The target is acyl-[acyl-carrier-protein]--UDP-N-acetylglucosamine O-acyltransferase from Silvanigrellales, a member of the enzyme family that begins lipid A biosynthesis.

Target sequence: MTLSSVQIHPTAIIEQGAEIDVGVEIGAYVIIGKHVKIGKNTRIHAHALINGHTFIGEENEVYSYAAVGNPPQDLKYKGEPTVLEIGTRNIIREFTTLQPGTVQGGGKTTIGNENLFMAYTHVAHDCTVGNQNILANGVQLAGHVTIHNMTVLGGLSAVHQFVHIGDMAMLAGGSLTVKDIPPYCMSEGGRAILRGLNMEGMRRRNISTEVRNAIKNAYKIFFYQGHPTTEAALEAIGSLMSFPEVEKFAHFIRDSKRGVAHPHTFHSKLSSLE

The site combines a strand and its adjoining loop, a helical patch rich in basic and aromatic side chains, and the C-terminal tail. The binder is a 78-residue minibinder that faces this surface with two helices.

Starting binder sequence: DDFEDDDDIFDEMMRLKSELEDLAEELLERNGGRLSRRQRRAVRRAERLFREAIDNDIFSPDILRRFRAAIAAVRRAL

Predicted complex (target, then binder):
Amino acid sequence: MTLSSVQIHPTAIIEQGAEIDVGVEIGAYVIIGKHVKIGKNTRIHAHALINGHTFIGEENEVYSYAAVGNPPQDLKYKGEPTVLEIGTRNIIREFTTLQPGTVQGGGKTTIGNENLFMAYTHVAHDCTVGNQNILANGVQLAGHVTIHNMTVLGGLSAVHQFVHIGDMAMLAGGSLTVKDIPPYCMSEGGRAILRGLNMEGMRRRNISTEVRNAIKNAYKIFFYQGHPTTEAALEAIGSLMSFPEVEKFAHFIRDSKRGVAHPHTFHSKLSSLE
Amino acid sequence: DDFEDDDDIFDEMMRLKSELEDLAEELLERNGGRLSRRQRRAVRRAERLFREAIDNDIFSPDILRRFRAAIAAVRRAL
């Protein structure tokens, strides 16, 4: 019941079957497919395309020329009604491509809340993107990628399929990672290696000095103390495991199926100096 | 440099360690996979300073200054 809550530009094409909730604004030349559902107060700017079995939550901003829900680029996709789910308060900038899942990958791509997808970003099929992430201009996620929370992926970076990026991790601009990036880590390169910890990001998220010191010590144990196995490093963590943040860090590394990135070392070459 | 706490010094030392590794790789590429005695000493000195900081949990302005100087010596050996 509010004329202001139905603000659909006359040039927009909304296919029969689409569900548009109250307070949604739809700009000029927008196309909304018949299986789309859009939650309250979401704004769809001019020239955006929303298609497929796409569910967009509340208070999102979808900018011009974004293509949301077009078919997966996976060659095994045969037109199945797989899903793209998008949470709330996301900002999806110009020329972003967000694609649904595949039957082989579990049927859906999931995007959480309060993410920023800058222009030209790509989220491939079967990805899971958590909350409060920043994907800068031109970031490319391959299929089956999992982005946890509060990450920063720098412009023009790329993430190989099946890779996991942990909470508050940072991938520098122009990097390509083929390995998992542990929580709180700073990474760079193509192929990306660990460059240290994202201390600034942790401070911005109000992680205390005591906790940051514990994470720093865990990082040194895993990557600089020379333990022969992950299990040995886990044992060396000892009482630091009482910090939930350290537990998250350690278990991410333990559970990684692709292995995690490491700091670069030349010890095979440099050790010949001995 | 004017880093105010151990966290900033830690981050900068990790960045510099990566720079050292890039320099060492460049030295090896220029020399066909081998380092001269002078180059090896420079790299080893820098690596020892970094290991000292890690092993003793020392991230102070003094250790940072010394590490920077050691890396500068590696760069001069290019």
């Amino acid at each position: 019941m509010t004329l202001s809550s139905v603000q659909i530009h006359p040039t927009a094409i909304i296919e029969q079957g689409a569900e548009i909730d109250v307070g949604v604004e739809i700009g000029a030349y927008v196309i909304i497919g018949k299986h789309v559902k859009i939650g309250k107060n979401t704004r769809i700017h001019a020239h955006a395309l929303i298609n497929g079995h796409t569910f967009i939550g509340e208070e999102n901003e979808v900018y011009s020329y974004a293509a949301v829900g077009n078919p997966p680029q996976d060659l095994k996709y045969k037109g199945e009604p797989t899903v793209l789910e998008i949470g709330t308060r996301n900002i999806i900038r110009e020329f972003t491509t967000l694609q649904p899942g595949t039957v082989q990958g579990g049927g859906k791509t999931t995007i959480g809340n309060e993410n920023l997808f800058m222009a030209y970003t790509h989220v491939a099929h079967d990805c899971t993107v958590g909350n409060q992430n920043i994907l800068a201009n031109g970031v490319q996620l391959a299929g089956h990628v999992t982005i946890h929370n509060m990450t920063v992926l720098g412009g023009l970076s790329a993430v190989h399929q099946f890779v996991h990026i942990g909470d508050m991790a940072m991938l520098a601009g122009g990097s390509l990672t083929v390995k998992d990036i542990p929580p709180y880590c700073m990474s760079e390169g193509g192929r990306a290696i660990l460059r240290g910890l994202n201390m600034e990001g942790m401070r911005r998220r109000n992680i205390s000095t005591e906790v940051r010191n514990a994470i720093k010590n865990a990082y040194k144990i895993f990557f600089y103390q020379g333990h022969p196995t992950t299990e040995a490093a886990l044992e060396a963590i000892g009482s630091l495991m009482s910090f939930p943040e350290v537990e998250k860090f350690a278990h991410f590394i333990r559970d990684s199926k692709r292995g995690v990135a490491h700091p670069h070392t030349f010890h095979s070459k440099l050790s010949s100096l001995e | 440099d004017d880093f105010e706490d151990d966290d900033d010094i830690f981050d900068e030392m990790m960045r510099l360690k990566s720079e050292l590794e890039d320099l060492a790789e460049e030295l090896l590429e220029r020399n066909g996979g081998r380092l001269s005695r002078r180059q090896r000493r420079a790299v080893r000195r820098a690596e020892r300073l970094f290991r000292e900081a890690i092993d003793n949990d020392i991230f102070s302005p003094d250790i940072l200054r010394r590490f920077r100087a050691a890396i500068a010596a590696v760069r001069r050996a290019l």

At the start, binder helix 1 sets D7 and D8 against the basic patch formed by target R203, R212 and K216, then runs past the strand toward target F266 in the tail. Helix 2 meets target K220, Y224 and the end of the tail.

All structures and outcomes here are computed, with nothing measured at the bench. Each round changes the best binder so far, called the reference, and is compared with it.

## Round 1: E25D

E25D leaves predicted affinity about the same, and the starting design remains the reference. On helix 1, E25 only grazes target H264 and F266. Aspartate keeps the charge on a shorter side chain. The variant cannot be placed reliably, so its contacts are unknown.

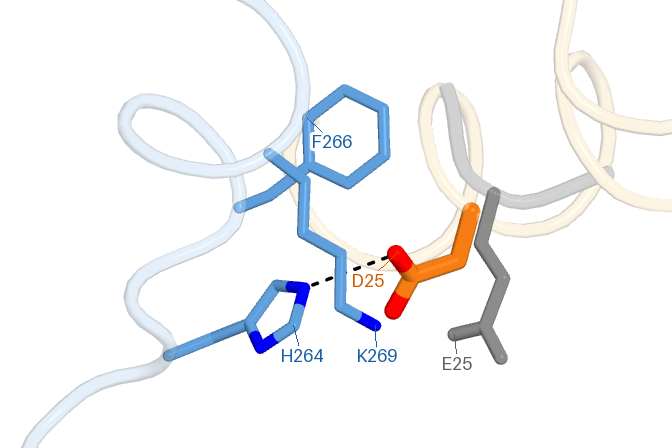
E25D near target H264, F266 and K269, with the old side chain gray, the new one orange and target residues blue. In every panel, a dashed line is a polar contact in that particular model; some don't hold up in repeat predictions, and the text doesn't count them.

## Round 2: S18N

S18N is predicted to improve binding and is carried forward. Serine on helix 1 rests against target R195; asparagine keeps that contact and adds a hydrogen bond to the R195 backbone. The longer reach of the amide plausibly explains the gain. Elsewhere, binder R44, I54 and F59 pick up contacts with target L270, Y224 and K220, respectively, while binder D8 loses its salt bridge to target R203.

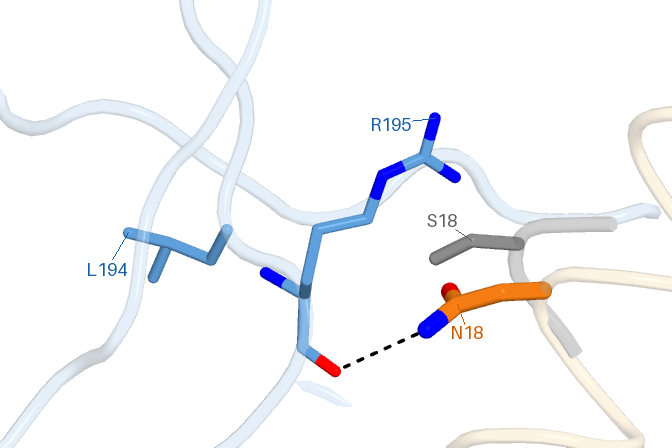
S18N beside target L194 and R195.

## Round 3: M14K

With M14K, computed binding goes down sharply, and the change is dropped. In the reference, this helix 1 methionine lies against the rings of target Y219 and Y224. The lysine variant has no dependable bound structure, but a likely problem is the cost of putting a charge into that aromatic environment.

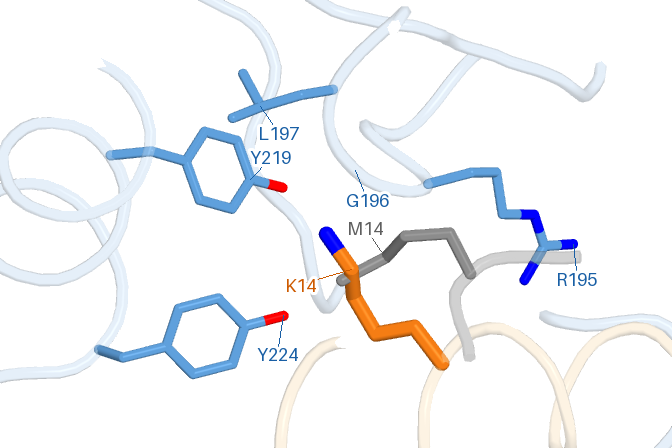
M14K with target R195, G196, L197, Y219 and Y224.

## Round 4: F10E

F10E makes the modelled interaction much weaker and is not kept. From helix 1, F10 nestles among target L197, M199, K216, Y219 and K220. How the glutamate variant would sit is uncertain. The nearby lysines might seem to invite an acid, but the result suggests that their hydrocarbon stems help line a pocket suited to a nonpolar ring.

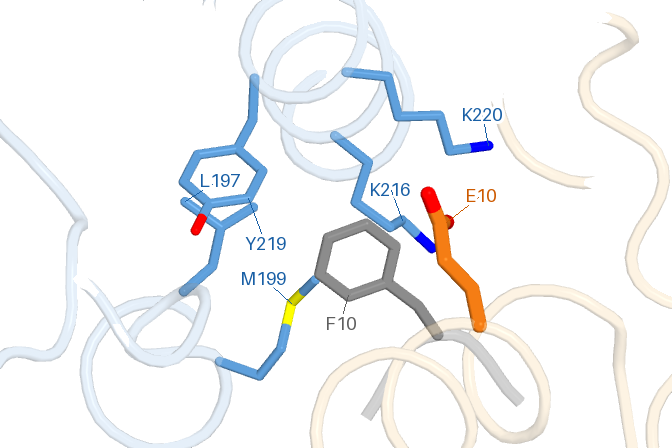
F10E laid onto the reference pose, among target L197, M199, K216, Y219 and K220.

## Round 5: E21Y

E21Y performs on a par with the reference in silico and is set aside. On helix 1, E21 contacts target H264, T265 and F266 and hydrogen-bonds to the F266 backbone. Tyrosine gives up that bond and the T265 contact, retains H264 and F266, and reaches target K269. The new packing may offset what is lost.

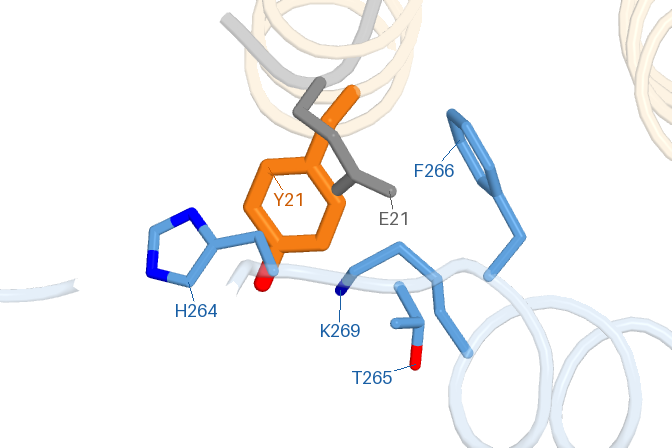
E21Y alongside target H264, T265, F266 and K269.

## Round 6: R34L+E47I+F59W

Predicted affinity holds roughly steady with R34L+E47I+F59W, so the reference stands. Binder loop position 34 has no lasting target contact in either form. On helix 2, I47 still touches target F266 but lacks the glutamate's hydrogen bond to target H267. Loop residue F59 leans on target K220, whereas W59 only brushes target K216. These changes could be individually neutral or could cancel out.

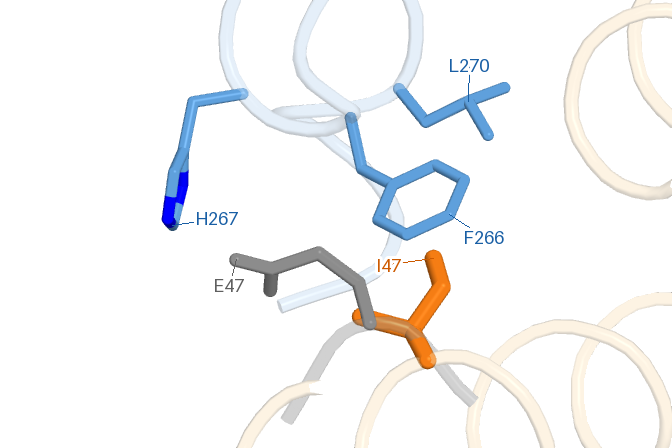
E47I near target F266, H267 and L270.

## Round 7: F10D

F10D is predicted to impair binding severely and is discarded. The ring that fits between target L197, M199, K216, Y219 and K220 is again removed, and no trustworthy pose emerges. Both acids fare poorly here, which supports a need for nonpolar bulk at binder position 10.

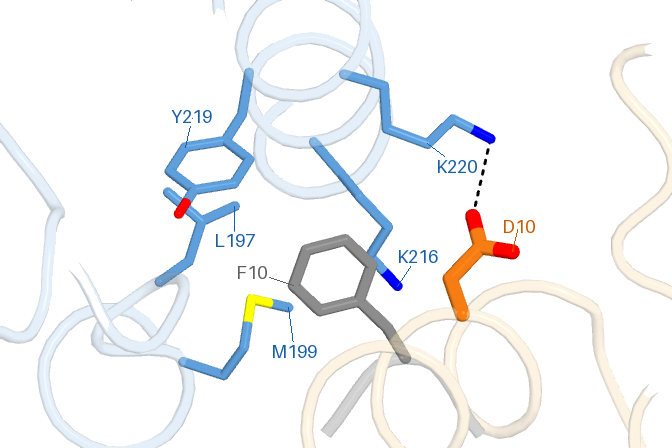
F10D with target L197, M199, K216, Y219 and K220.

## Round 8: V43T+E47Y+F50V

V43T+E47Y+F50V underperforms in silico and is not adopted. All of these changes lie on helix 2. Position 43 shifts from target L270 to L273. Y47 spreads over target F266, K269, L270 and L273 but loses the hydrogen bond to H267. V50 keeps target F266 and no longer reaches Y224.

Binder F10 and M14 also lose contact with target Y219. Similar losses were tolerated in round 6, so they are an incomplete explanation, and no single change can be blamed.

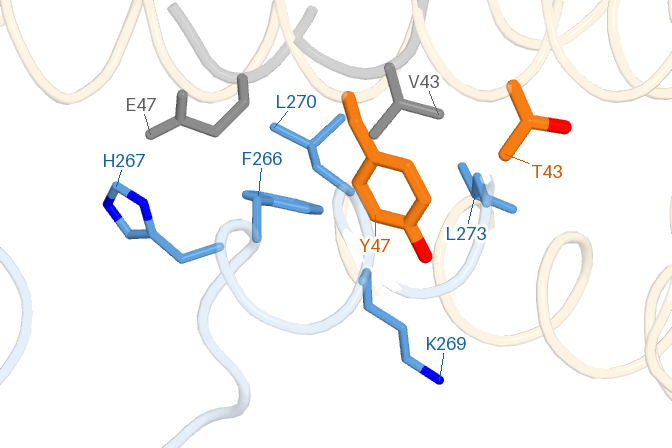
E47Y and V43T facing target F266, H267, K269, L270 and L273.

## Round 9: D11N

Predicted affinity increases greatly with D11N, which joins S18N in the reference. Aspartate on helix 1 only skims target L197 and M199. Asparagine settles against target G196 and L197 and hydrogen-bonds to the L197 backbone. An amide can donate a hydrogen bond, unlike a carboxylate, and is less costly to bury, which probably suits this stretch of main chain.

Nearby, binder N18 moves its hydrogen bonding from target R195 to the backbones of L194 and H264. Binder D8 regains its salt bridge with target R203, while binder D22 loses its own with target R195. This rearrangement may contribute to the gain.

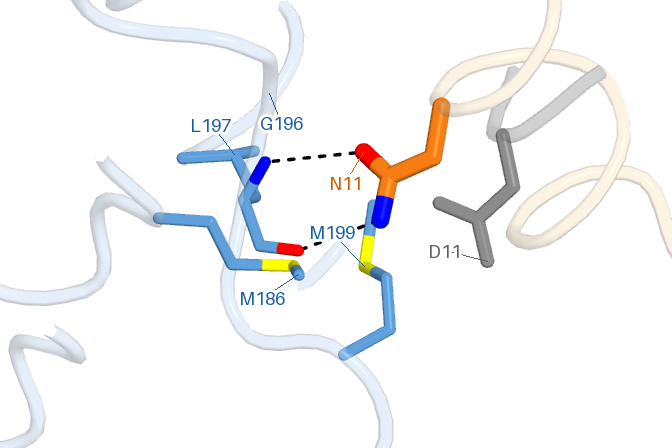
D11N beside target M186, G196, L197 and M199.

## Round 10: K17N+E21A+F59Y

The modelled interaction gets stronger with K17N+E21A+F59Y, and this variant becomes the reference. On helix 1, K17 lies against target Y224, whereas N17 only lightly meets Y224, H264 and T265. A21 retains contact with target H264, T265 and F266 without the glutamate's backbone hydrogen bond. In the loop, Y59 touches target K220 less than F59 does.

These thinner contacts do not explain the gain. It may arise elsewhere: binder N18 now meets target I193, binder V43 meets target F266, and binder R51 hydrogen-bonds to the backbone of target Y224. The credit belongs to the set as a whole.

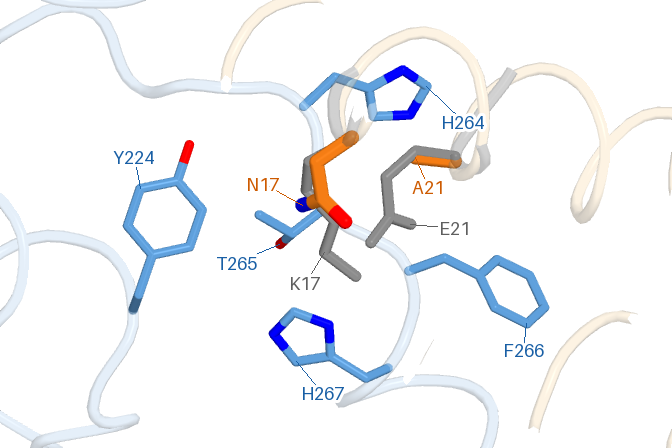
E21A and K17N with target Y224, H264, T265, F266 and H267.

## Round 11: M14F+A24G+I54K

M14F+A24G+I54K decreases predicted affinity and is dropped. F14 stays against target Y219 and Y224 but trades G196 for K220. G24 nearly loses the alanine's contact with target F266, and glycine may also loosen helix 1. On helix 2, K54 keeps the backbone hydrogen bond to target K220 and the contact with Y224, but loses the packing against K220. Binder R51's bond to target Y224 disappears too. Any of these could contribute.

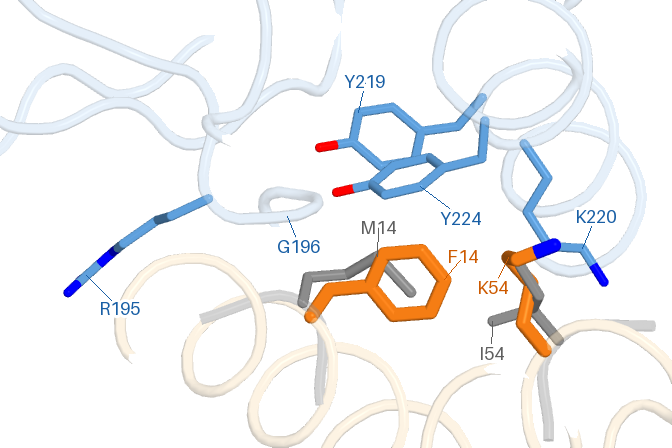
M14F and I54K near target R195, G196, Y219, K220 and Y224.

## Round 12: V43L

Computed binding is essentially unchanged by V43L, so valine stays. Either side chain reaches from helix 2 to target F266. With leucine, binder E25 and L28 lose their contacts with that ring, suggesting that the extra bulk merely redistributes the packing around it.

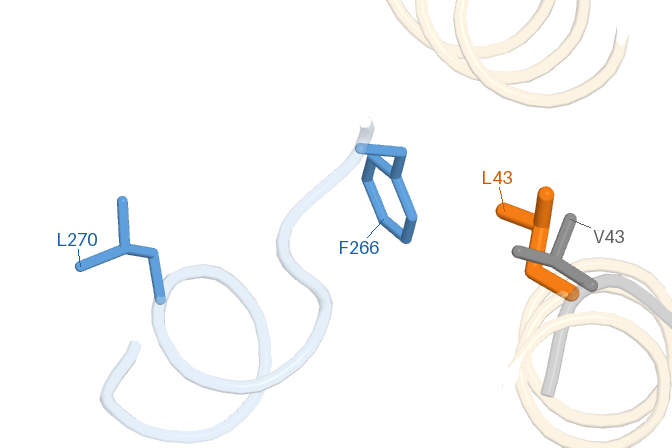
V43L next to target F266 and L270.

## Round 13: I54L

I54L has no clear effect on predicted affinity and is not carried forward. Like isoleucine, leucine sits against target K220 and Y224 and preserves the backbone hydrogen bond to K220. The exact branching at this helix 2 position seems unimportant.

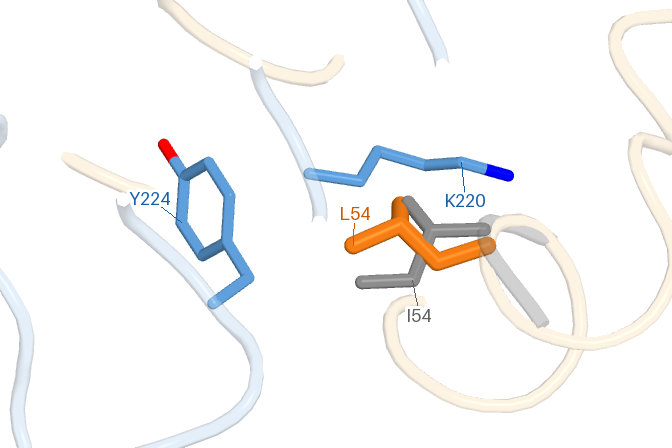
I54L beside target K220 and Y224.

## Round 14: D57N

With D57N, the modelled interaction stays about as strong, and the reference is retained. The loop aspartate's salt bridge to target K220 becomes a hydrogen bond from asparagine. A neutral polar partner appears sufficient, although new contacts from binder L35 and R40 to target L270 could mask a small cost.

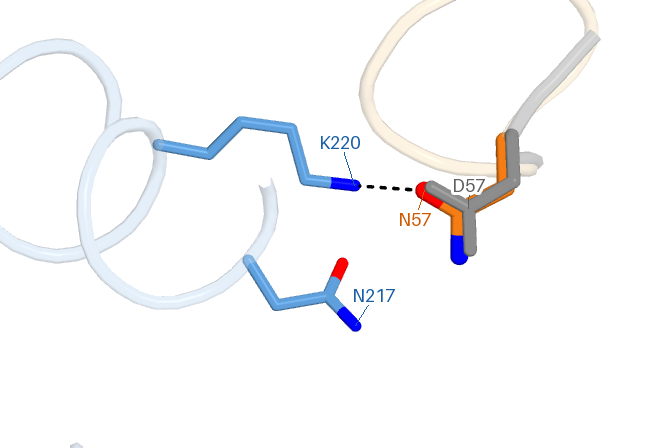
D57N near target N217 and K220.

## Round 15: I54A

I54A is predicted to impair binding, so isoleucine stays. Alanine maintains the backbone hydrogen bond to target K220 but loses the side-chain packing against K220 and Y224. Binder N11 and N18 also lose contact with target G196 and I193, respectively. Since leucine is tolerated, position 54 probably needs a sizeable nonpolar side chain.

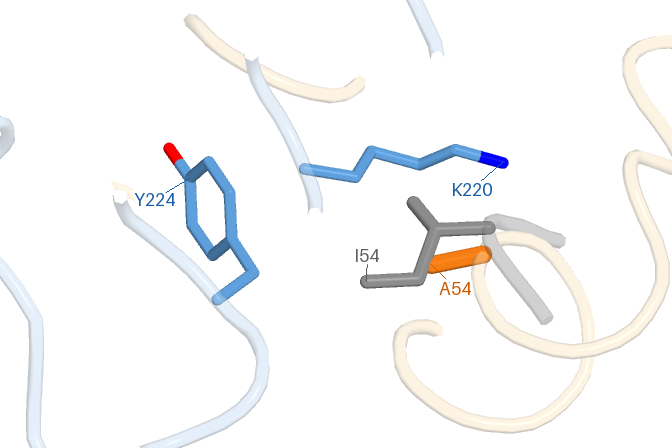
I54A with target K220 and Y224.

## Round 16: N18F

Computed binding goes down steeply with N18F, and the change is rejected. Phenylalanine still contacts target I193 and H264 and adds R195, but it cannot make the asparagine's hydrogen bonds to the L194 and H264 backbones. A bulky ring covering unpaired backbone groups is a plausible cause. Binder N11 also loses contact with target G196, as does binder R15 with target R195.

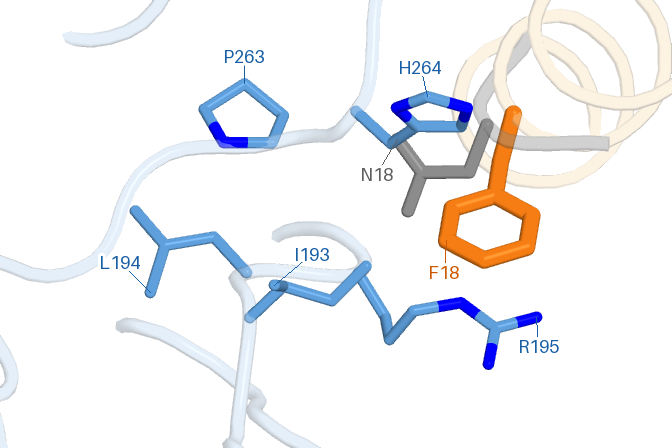
N18F among target I193, L194, R195, P263 and H264.

## The final design

The best design is the round 10 reference, which carries D11N+K17N+S18N+E21A+F59Y. It far outperforms the start in silico, and its interface is predicted with confidence.

Final binder sequence: DDFEDDDDIFNEMMRLNNELADLAEELLERNGGRLSRRQRRAVRRAERLFREAIDNDIYSPDILRRFRAAIAAVRRAL

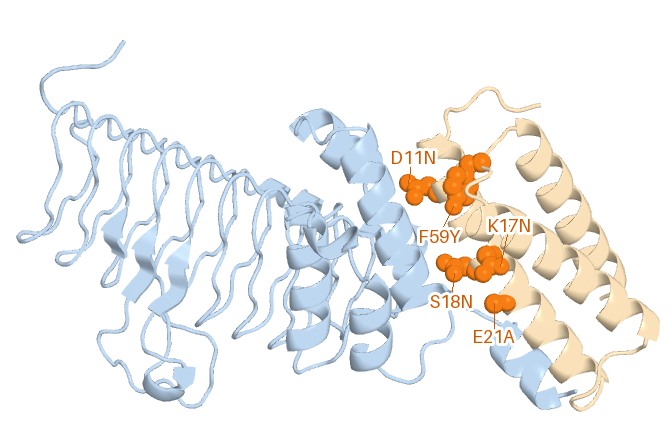
The whole final complex, with the target pale blue, the binder pale orange and side chains that differ from the start as orange spheres.

## What this target wants

The predictions favor a nonpolar core made of binder F10, M14 and I54. F10 fills the pocket around target L197, M199 and Y219, M14 lies on target Y219 and Y224, and isoleucine or leucine at 54 covers target K220 and Y224. Beside this core, they favor asparagines at binder positions 11 and 18, whose neutral amides pair with the target backbone at L197, L194 and H264.

Around the edge, binder D5, D7 and D8 pair with the target's basic patch, though no round tests them. Binder position 57 accepts an acid or an amide opposite target K220. The surface facing target F266 is fairly tolerant, accepting small or large residues at binder position 21 and valine or leucine at 43.

The predictions argue against acids at binder position 10, lysine at 14, a bulky ring at 18 and trimming 54 to alanine. Although the site is rich in basic residues, they favor keeping the binder's acids at the rim, with nonpolar packing and neutral hydrogen bonding in the middle.